A methionine on one of the target's helices is the landmark of this site, with several side chains of the starting binder gathered around it. The target is an HTH hxlR-type domain-containing protein from Gammaproteobacteria, and the binder is a 67-residue minibinder.

Target sequence: MKWHELGEMNCPIARTLSIFGDRWTLLIIRNAFMKTRRFDDFQKQLGITRHLLTERINRLVEQKIFEKVLYHEAPKRYEYKLTEKGLALYPIIVTMSTWGNIWQNENKQFPELRYLHKNCGQLTSPSLTCDCCKQPIDARQMSPVYVSGEE

Starting binder: NDWDDDDPNSLDGQMNKLHLKLDQYQIQYARSKESGEKNDEGLTVAQIAAKIKALYRAIYRVYKKMQ

Co-folded model of the target and the binder:
Amino acid sequence: MKWHELGEMNCPIARTLSIFGDRWTLLIIRNAFMKTRRFDDFQKQLGITRHLLTERINRLVEQKIFEKVLYHEAPKRYEYKLTEKGLALYPIIVTMSTWGNIWQNENKQFPELRYLHKNCGQLTSPSLTCDCCKQPIDARQMSPVYVSGEE
Amino acid sequence: NDWDDDDPNSLDGQMNKLHLKLDQYQIQYARSKESGEKNDEGLTVAQIAAKIKALYRAIYRVYKKMQ
């Protein structure tokens, strides 16, 4: 299925995967959260081909996850900065870390990645709760329903 | 806004660089362990593992300063 076709689906997960439904795009975004901004730095850090990185970064700019910013004129040099839309992806990345610490960590061979929450000073593994009752999200206790007035 | 500002010498900037370096060496460790070959800097698997251990310690020291 092509990227464009995913972006037109009613399912919001499918539309999200039209942006980062591959192994590299979320890692590009993760490194951007660590303040990587320049093409050559992304390439060096991730060890991917220039062609693949170009395609992924252009998609992120097209989708307004990145803003392409000229920072030098002669020669022209660009930085790629997270937009507000891009910054809103942070909870997704953090939730992936929480799951990976437990379920993609056979025999506890990897140290856990936690996050210093500066407001409370604690190292946390953030998790999802129901916004109505604050109970943890349990797949056995959820049912998806499309809501929106007309249909 | 504060997100767009980047001071690489701040504690946040130091932490970001350490995590990015750690990730790079972890990739190189996995590749060298499989291939038996040295990384692009000429480091052996054991030397890469030592770099990783040092980076975990450095990250912890920066974290302690953030507290």
């Amino acid at each position: 299925m092509k990227w464009h076709e995913l972006g037109e689906m009613n399912c919001p997960i499918a539309r999200t995967l039209s942006i980062f439904g591959d192994r590299w795009t979320l890692l590009i975004i993760r490194n951007a959260f660590m303040k990587t901004r320049r093409f050559d730095d992304f390439q060096k850090q991730l060890g991917i081909t220039r062609h693949l990185l170009t395609e992924r970064i252009n998609r992120l700019v097209e989708q307004k996850i990145f803003e392409k910013v000229l920072y030098h004129e002669a020669p022209k040099r660009y930085e790629y900065k997270l937009t507000e839309k891009g910054l809103a992806l942070y909870p997704i990345i953090v939730t992936m870390s929480t799951w990976g610490n437990i379920w993609q960590n056979e025999n506890k061979q990897f140290p856990e990645l936690r996050y210093l929450h500066k407001n409370c000073g604690q190292l946390t593994s953030p998790s999802l709760t129901c916004d109505c009752c604050k109970q943890p999200i349990d797949a056995r206790q959820m049912s998806p329903v499309y809501v929106s007035g007309e249909e | 806004n504060d997100w767009d500002d980047d001071d690489p010498n701040s504690l946040d900037g130091q932490m970001n660089k350490l995590h990015l370096k750690l990730d790079q060496y972890q990739i190189q460790y996995a590749r060298s362990k499989e291939s038996g070959e040295k990384n692009d800097e000429g480091l052996t698997v054991a030397q890469i593992a030592a770099k990783i251990k040092a980076l975990y310690r450095a990250i912890y020291r920066v974290y302690k300063k953030m507290q």

Every structure and binding outcome here comes from modelling, not measurement.

That methionine, Met34, meets Asn16, His19 and Leu20 of the binder's first helix. The binder's N-terminal loop lies along target Phe33, Lys35 and Arg37, while its second helix reaches target Pro111, Leu116 and Leu123. Each trial alters the parent, meaning the best design so far, and substitutions always refer to the binder.

## Trial 1: positions 20 and 24

The Leu20Gln/Gln24Asn variant is predicted to associate with the target less readily than the parent. In the parent, Leu20 rests against target Asn31, Met34 and Gln45, and Gln24 also touches Gln45. The variant cannot be placed reliably, so its contacts are unknown. A more polar position 20 or a shorter position 24 could be responsible.

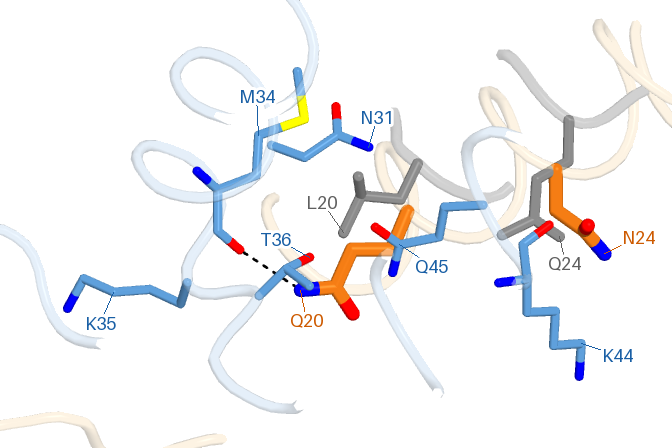
Leu20Gln/Gln24Asn near target Asn31, Met34 and Gln45, with old side chains gray, new ones orange and target residues blue. Dashes in these pictures mark polar contacts in a single prediction; the text counts only contacts that most of the models share.

## Trial 2: position 4

Relative to the parent, Asp4Tyr seems to favor complex formation in the model. Asp4 offers only a backbone hydrogen bond to target Arg37. Tyr4 lies against Arg37, Lys81 and Leu82 and hydrogen-bonds to the Leu82 backbone. Arginine and lysine have long hydrocarbon stems, which probably make a good bed for a ring.

Elsewhere, binder Asn1 and Arg31 gain hydrogen bonds to the backbones of target Leu82 and Gly47, respectively, and Ile27 meets target Leu46. Trp3 loses touch with Leu82, and Asp5 gives up its backbone bond to Lys35. Asp4Tyr is carried forward.

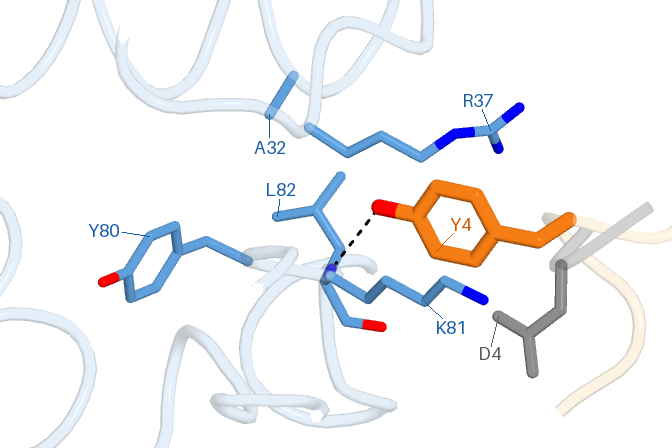
Asp4Tyr beside target Arg37, Lys81 and Leu82.

## Trial 3: positions 6 and 20

The predicted call for Asp6Glu/Leu20Glu is greatly reduced binding. The parent's Asp6 forms a salt bridge with target Arg37, but the variant has no dependable bound position to compare. Putting a charge where Leu20 covers target Met34 is plausibly costly, since a carboxylate resists leaving water, though the substitutions are not separated here.

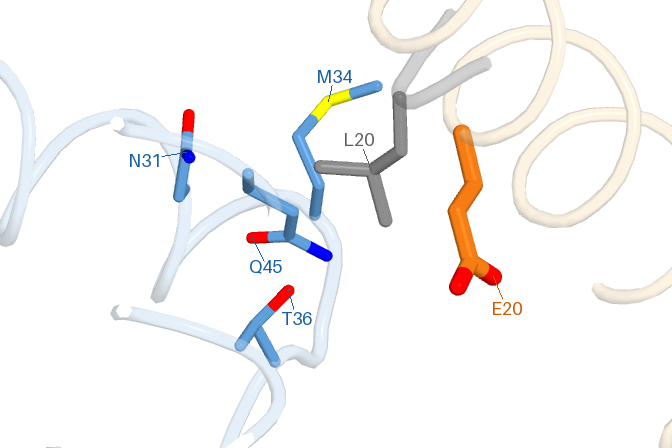
Leu20Glu near target Asn31, Met34 and Gln45.

## Trial 4: position 4

With Tyr4Phe, computed binding is down against the parent. Phenylalanine keeps the ring but lacks the hydroxyl, the likely link to the backbone of target Leu82. The modelled placement is too uncertain to show what else changes.

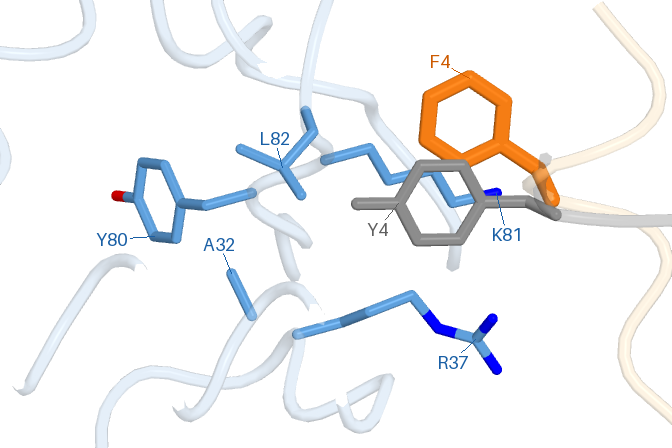
Tyr4Phe beside target Arg37, Lys81 and Leu82.

## Trial 5: position 24

Given Gln24Met, predicted binding rises sharply. Gln24 hydrogen-bonds to the backbone of target Lys44 and touches Gln45. Met24 gives up the bond and settles against both residues, while binder Asp23 gains close contact with target Arg30. A flexible, nonpolar chain apparently suits the carbon-rich parts of these polar residues better than an amide does. Gln24Met joins the parent.

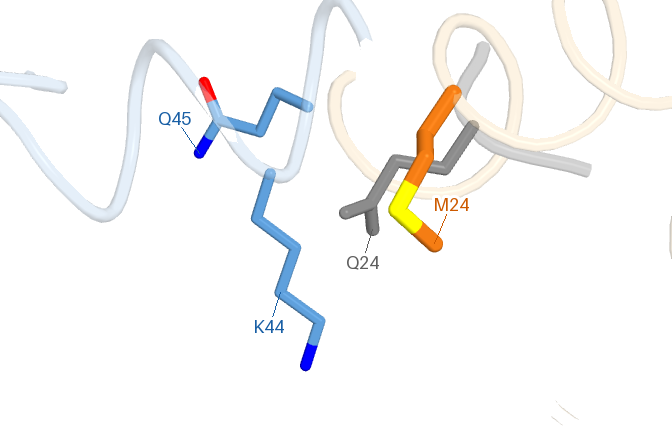
Gln24Met beside target Lys44 and Gln45.

## Trial 6: positions 4 and 66

According to the prediction, Tyr4Arg/Met66Gln binds far worse than the parent. Arg4 touches target Lys81, forms a salt bridge with Glu67 and makes a backbone hydrogen bond to Arg37, but abandons Leu82. Also lost are the bond from binder Asn1 to Leu82 and the bridge from Asp6 to Arg37. Gln66 still meets target Leu116, though with a more polar side chain. Either substitution may contribute, and the new salt bridge does not compensate.

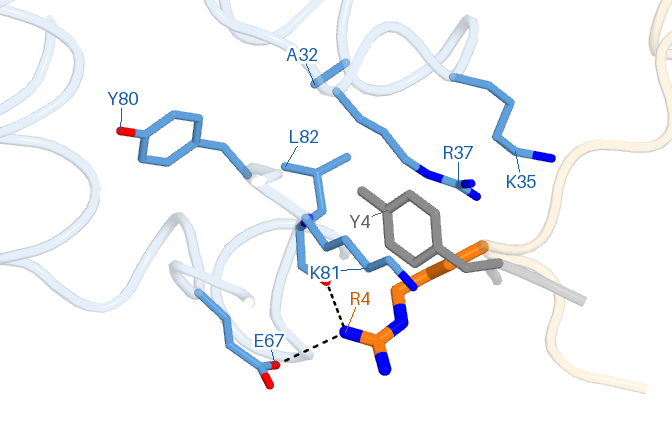
Tyr4Arg among target Arg37, Glu67, Lys81 and Leu82.

## Trial 7: position 63

The Tyr63Arg variant is expected to associate much less readily than the parent. Tyr63, on the second helix, leans on target Leu123, whereas Arg63 finds no lasting partner. Binder Gln67 reaches Leu123 instead, but Tyr4, His19 and Asp23 lose close contact with target Leu82, Met34 and Arg30, respectively. A charged group seems a poor match for this leucine, and the distant losses suggest that the whole binder shifts.

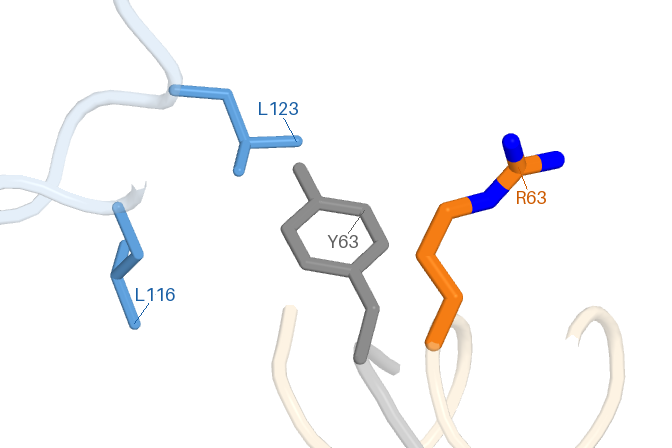
Tyr63Arg near target Leu116 and Leu123.

## Trial 8: positions 3 and 16

In the model, Trp3Ile/Asn16Ile strongly disfavors complex formation. Trp3 spans target Phe33, Lys35 and Leu87. Of these side-chain contacts, Ile3 retains only Leu87, though the backbone bond to Lys35 survives. Ile16 stays on target Met34 and, like Tyr4, picks up Lys35, while binder Asn1 and Asp6 lose their links to Leu82 and Arg37. Removing the aromatic ring is a plausible cause, but Ile16 may share the blame.

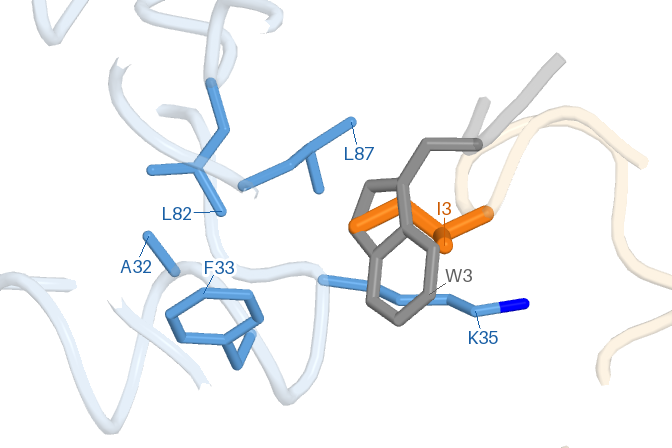
Trp3Ile beside target Phe33, Lys35 and Leu87.

## Trial 9: positions 19 and 63

For His19Ser/Tyr63Phe, the prediction is reduced binding. His19 sits against target Met34, which the small Ser19 only grazes. Phe63 preserves the contact with target Leu123, and binder Asp23 fits less closely against Arg30. Thinner coverage of Met34 could explain the decline, although the missing hydroxyl at position 63 may matter too.

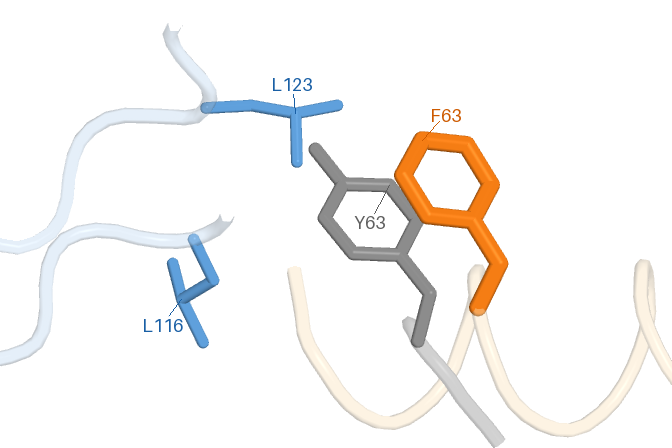
Tyr63Phe near target Leu116 and Leu123.

## Trial 10: position 63

Tyr63Val sends predicted binding down from the parent's level. Valine still touches target Leu123, so the contacts alone do not explain the result. A small, branched side chain may simply cover less of the leucine than a ring does.

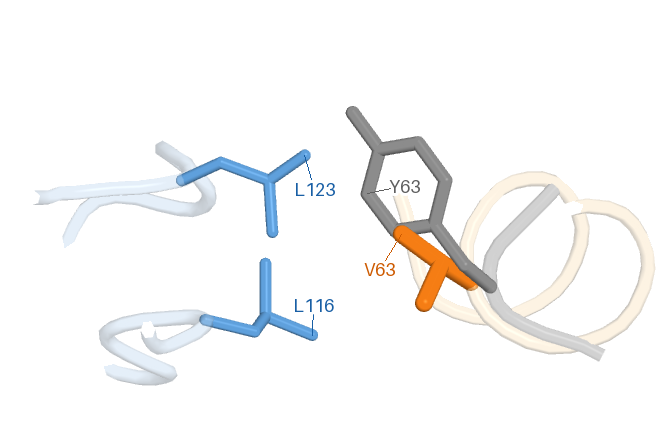
Tyr63Val near target Leu116 and Leu123.

## Trial 11: position 4

Given Tyr4Phe, now in the parent carrying Met24, computed binding drops. This time the contacts can be read: Phe4 remains against target Lys81 and Leu82 but loses both the Arg37 contact and the hydrogen bond to the Leu82 backbone. Since only the hydroxyl differs, it probably serves both to make that bond and to position the ring.

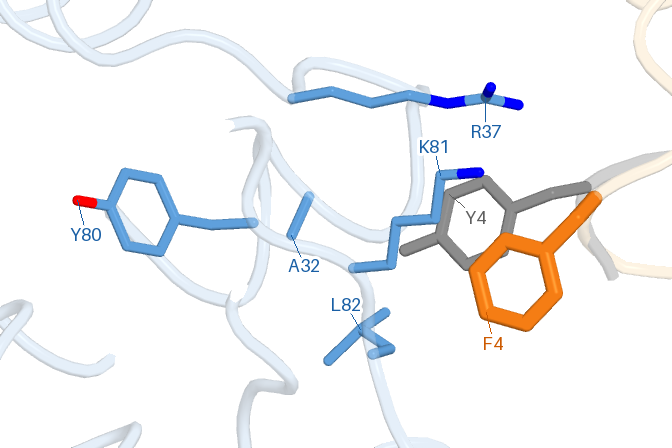
Tyr4Phe beside target Arg37, Lys81 and Leu82.

## Trial 12: position 6

The Asp6Glu variant is predicted to bind about as well as the parent, which is kept. The longer acid still touches target Lys35 and moves its salt bridge from Arg37 to that lysine, which binder Tyr4 now also meets. Either positive partner seems to serve. This points to Leu20Glu as the likelier problem in trial 3, although the parent has since changed.

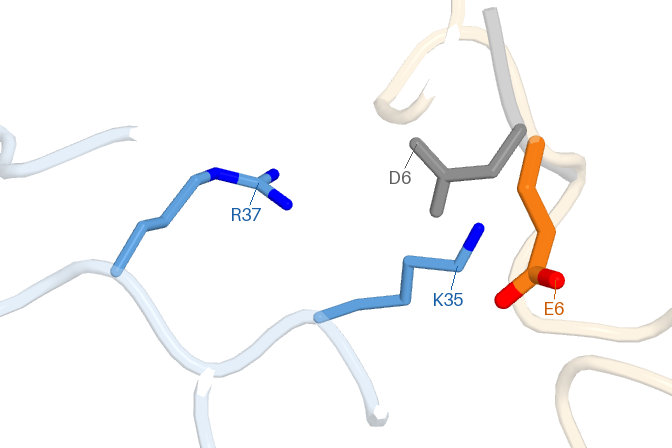
Asp6Glu near target Lys35 and Arg37.

## Trial 13: position 24

The Met24Asn variant associates far less readily than the parent in the model. Asn24 hydrogen-bonds to the backbones of target Lys44 and Gln45 but loses methionine's snug fit against them. Such bonds largely replace ones already made with water, so they may gain little. Like glutamine, this amide falls well short of methionine.

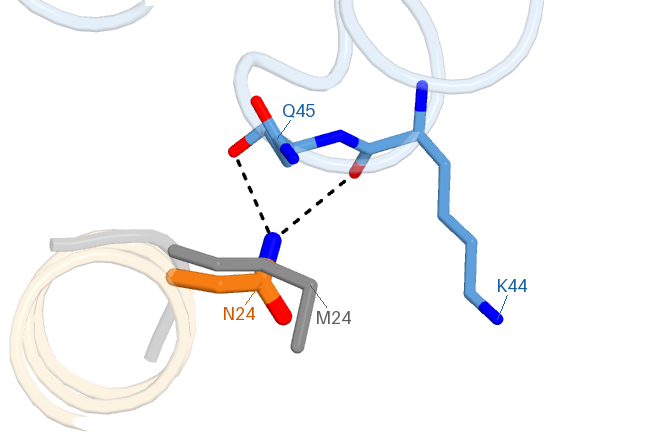
Met24Asn beside target Lys44 and Gln45.

## Trial 14: positions 3 and 53

Relative to the parent, Trp3Tyr/Lys53Glu is predicted to favor complex formation. Tyr3 keeps tryptophan's contacts with target Phe33, Lys35 and Leu87, including the backbone bond to Lys35, and adds a hydrogen bond to the Phe33 backbone. Neighboring Tyr4 gains a bond to the backbone of target Ala32 and a contact with Lys35.

Position 53, on the second helix, has no persistent target contact with either side chain. The visible gains are in the loop, but the charge reversal could act at a distance, so neither substitution earns sole credit. Both are carried forward.

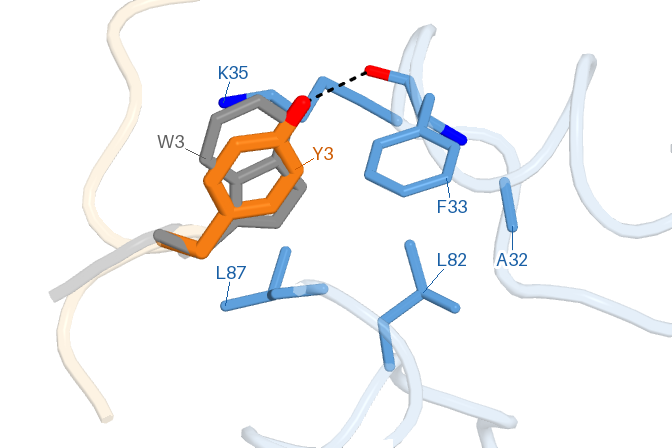
Trp3Tyr among target Ala32, Phe33, Lys35 and Leu87.

## Trial 15: position 23

The predicted call for Asp23Gly is essentially no change in binding, and the parent stays. Asp23 lies against target Arg30 and forms a salt bridge with it, whereas glycine hardly reaches it. The bridge apparently contributes little, perhaps because water competes for both charges.

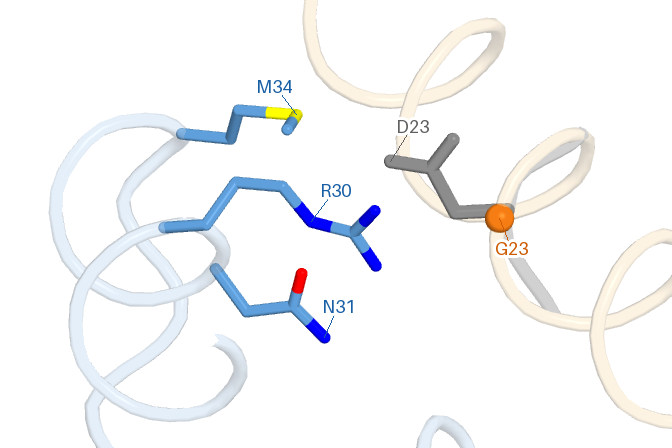
Asp23Gly near target Arg30.

## Trial 16: position 23

With Asp23Glu, computed binding is about flat against the parent. Glu23 maintains the contact and salt bridge with target Arg30 and also reaches Met34. The extra contact brings no evident benefit, consistent with a tolerant position, and Asp23 is retained.

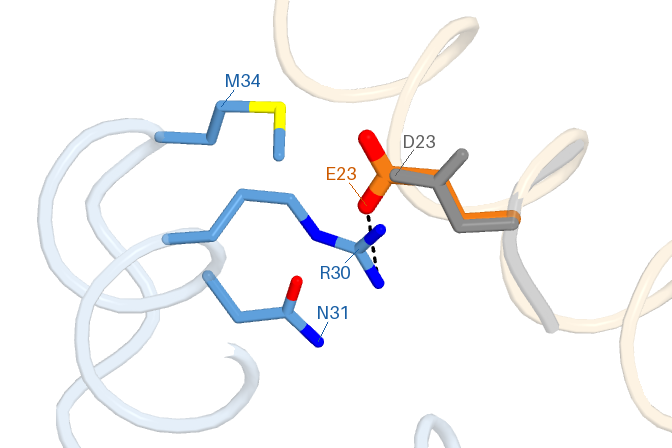
Asp23Glu near target Arg30 and Met34.

## Trial 17: position 21

Given Lys21Glu, predicted binding stays roughly level. Neither side chain at this first-helix position engages the target consistently, which probably explains why reversing the charge matters so little. The parent keeps Lys21.

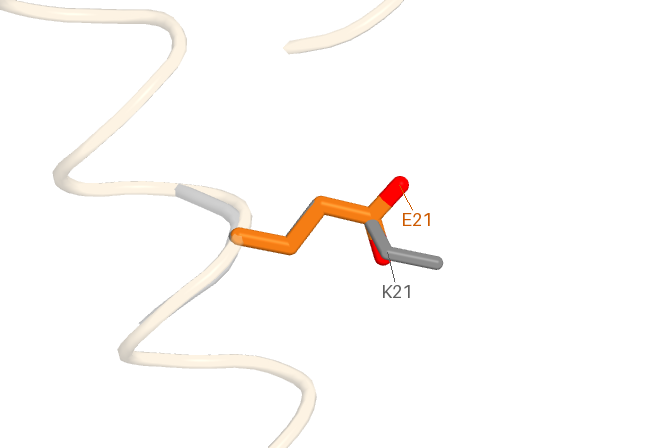
Lys21Glu, with no target residue close enough to draw.

## Trial 18: positions 6 and 63

According to the prediction, Asp6Asn/Tyr63Arg binds far worse than the parent. Neutral Asn6 still touches target Lys35 but loses the salt bridge to Arg37, and Arg63 again leaves Leu123. Binder His19, Asp23 and Tyr56 also lose close contact with target Met34, Arg30 and Pro111, respectively. Tyr63Arg alone causes a large decline in trial 7, so this result says little about Asn6.

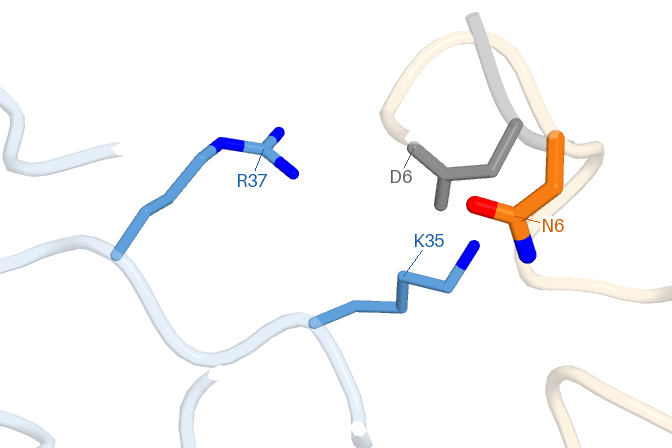
Asp6Asn near target Lys35 and Arg37.

## Trial 19: positions 20 and 23

The Leu20His/Asp23Lys variant is expected to associate much less readily than the parent. No trustworthy arrangement of the complex emerges, so any explanation is tentative. Histidine puts a polar ring where leucine meets target Asn31 and Met34, and lysine brings a positive charge toward Arg30. Repulsion could hurt even where removing the salt bridge does not.

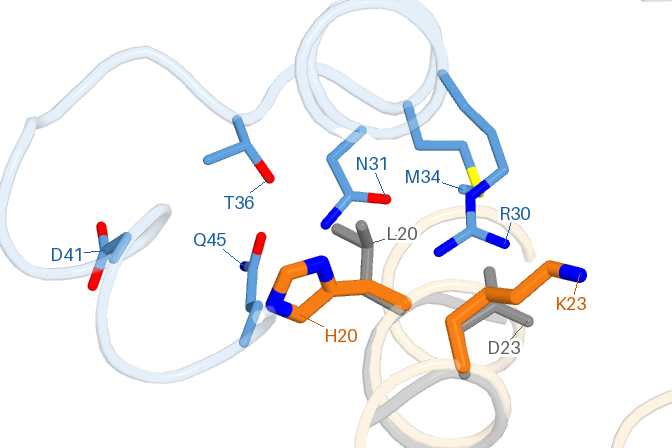
Leu20His/Asp23Lys laid onto the parent's pose, near target Arg30, Asn31 and Met34.

## What the target wants

The best design comes from trial 14 and carries Trp3Tyr/Asp4Tyr/Gln24Met/Lys53Glu. It is predicted to bind far better than the starting binder, with a confidently modelled interface.

Final binder: NDYYDDDPNSLDGQMNKLHLKLDMYQIQYARSKESGEKNDEGLTVAQIAAKIEALYRAIYRVYKKMQ

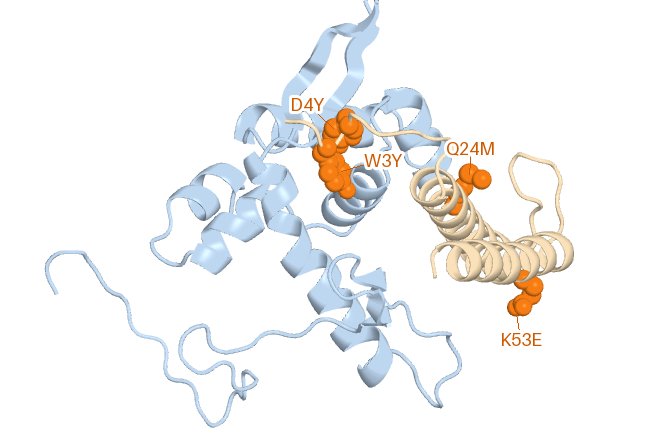
The final complex, with the target pale blue, the binder pale orange and side chains that differ from the start shown as orange spheres.

In the binder's loop, the predictions favor rings that can also hydrogen-bond to the target backbone. Tyrosine at position 4, against target Arg37, Lys81 and Leu82, outperforms both aspartate and phenylalanine. Position 3 appears to want an aromatic residue against Phe33, Lys35 and Leu87, though its substitutions are only tested in pairs. Either acid serves at position 6.

On the helices, they favor methionine at position 24, against target Lys44 and Gln45, and tyrosine at position 63, against Leu123. Leu20 and His19 seem worth keeping over target Met34, although that evidence also comes from paired substitutions. Position 21 accepts a charge reversal, and position 23 accepts glycine or either acid.

The predictions argue against amides at position 24, arginine or valine at 63, removal of the hydroxyl at 4 and, less certainly, polar or charged residues at 20. Overall, they favor close nonpolar contact, supported by well-placed hydroxyls, over salt bridges or hydrogen bonds gained at its expense.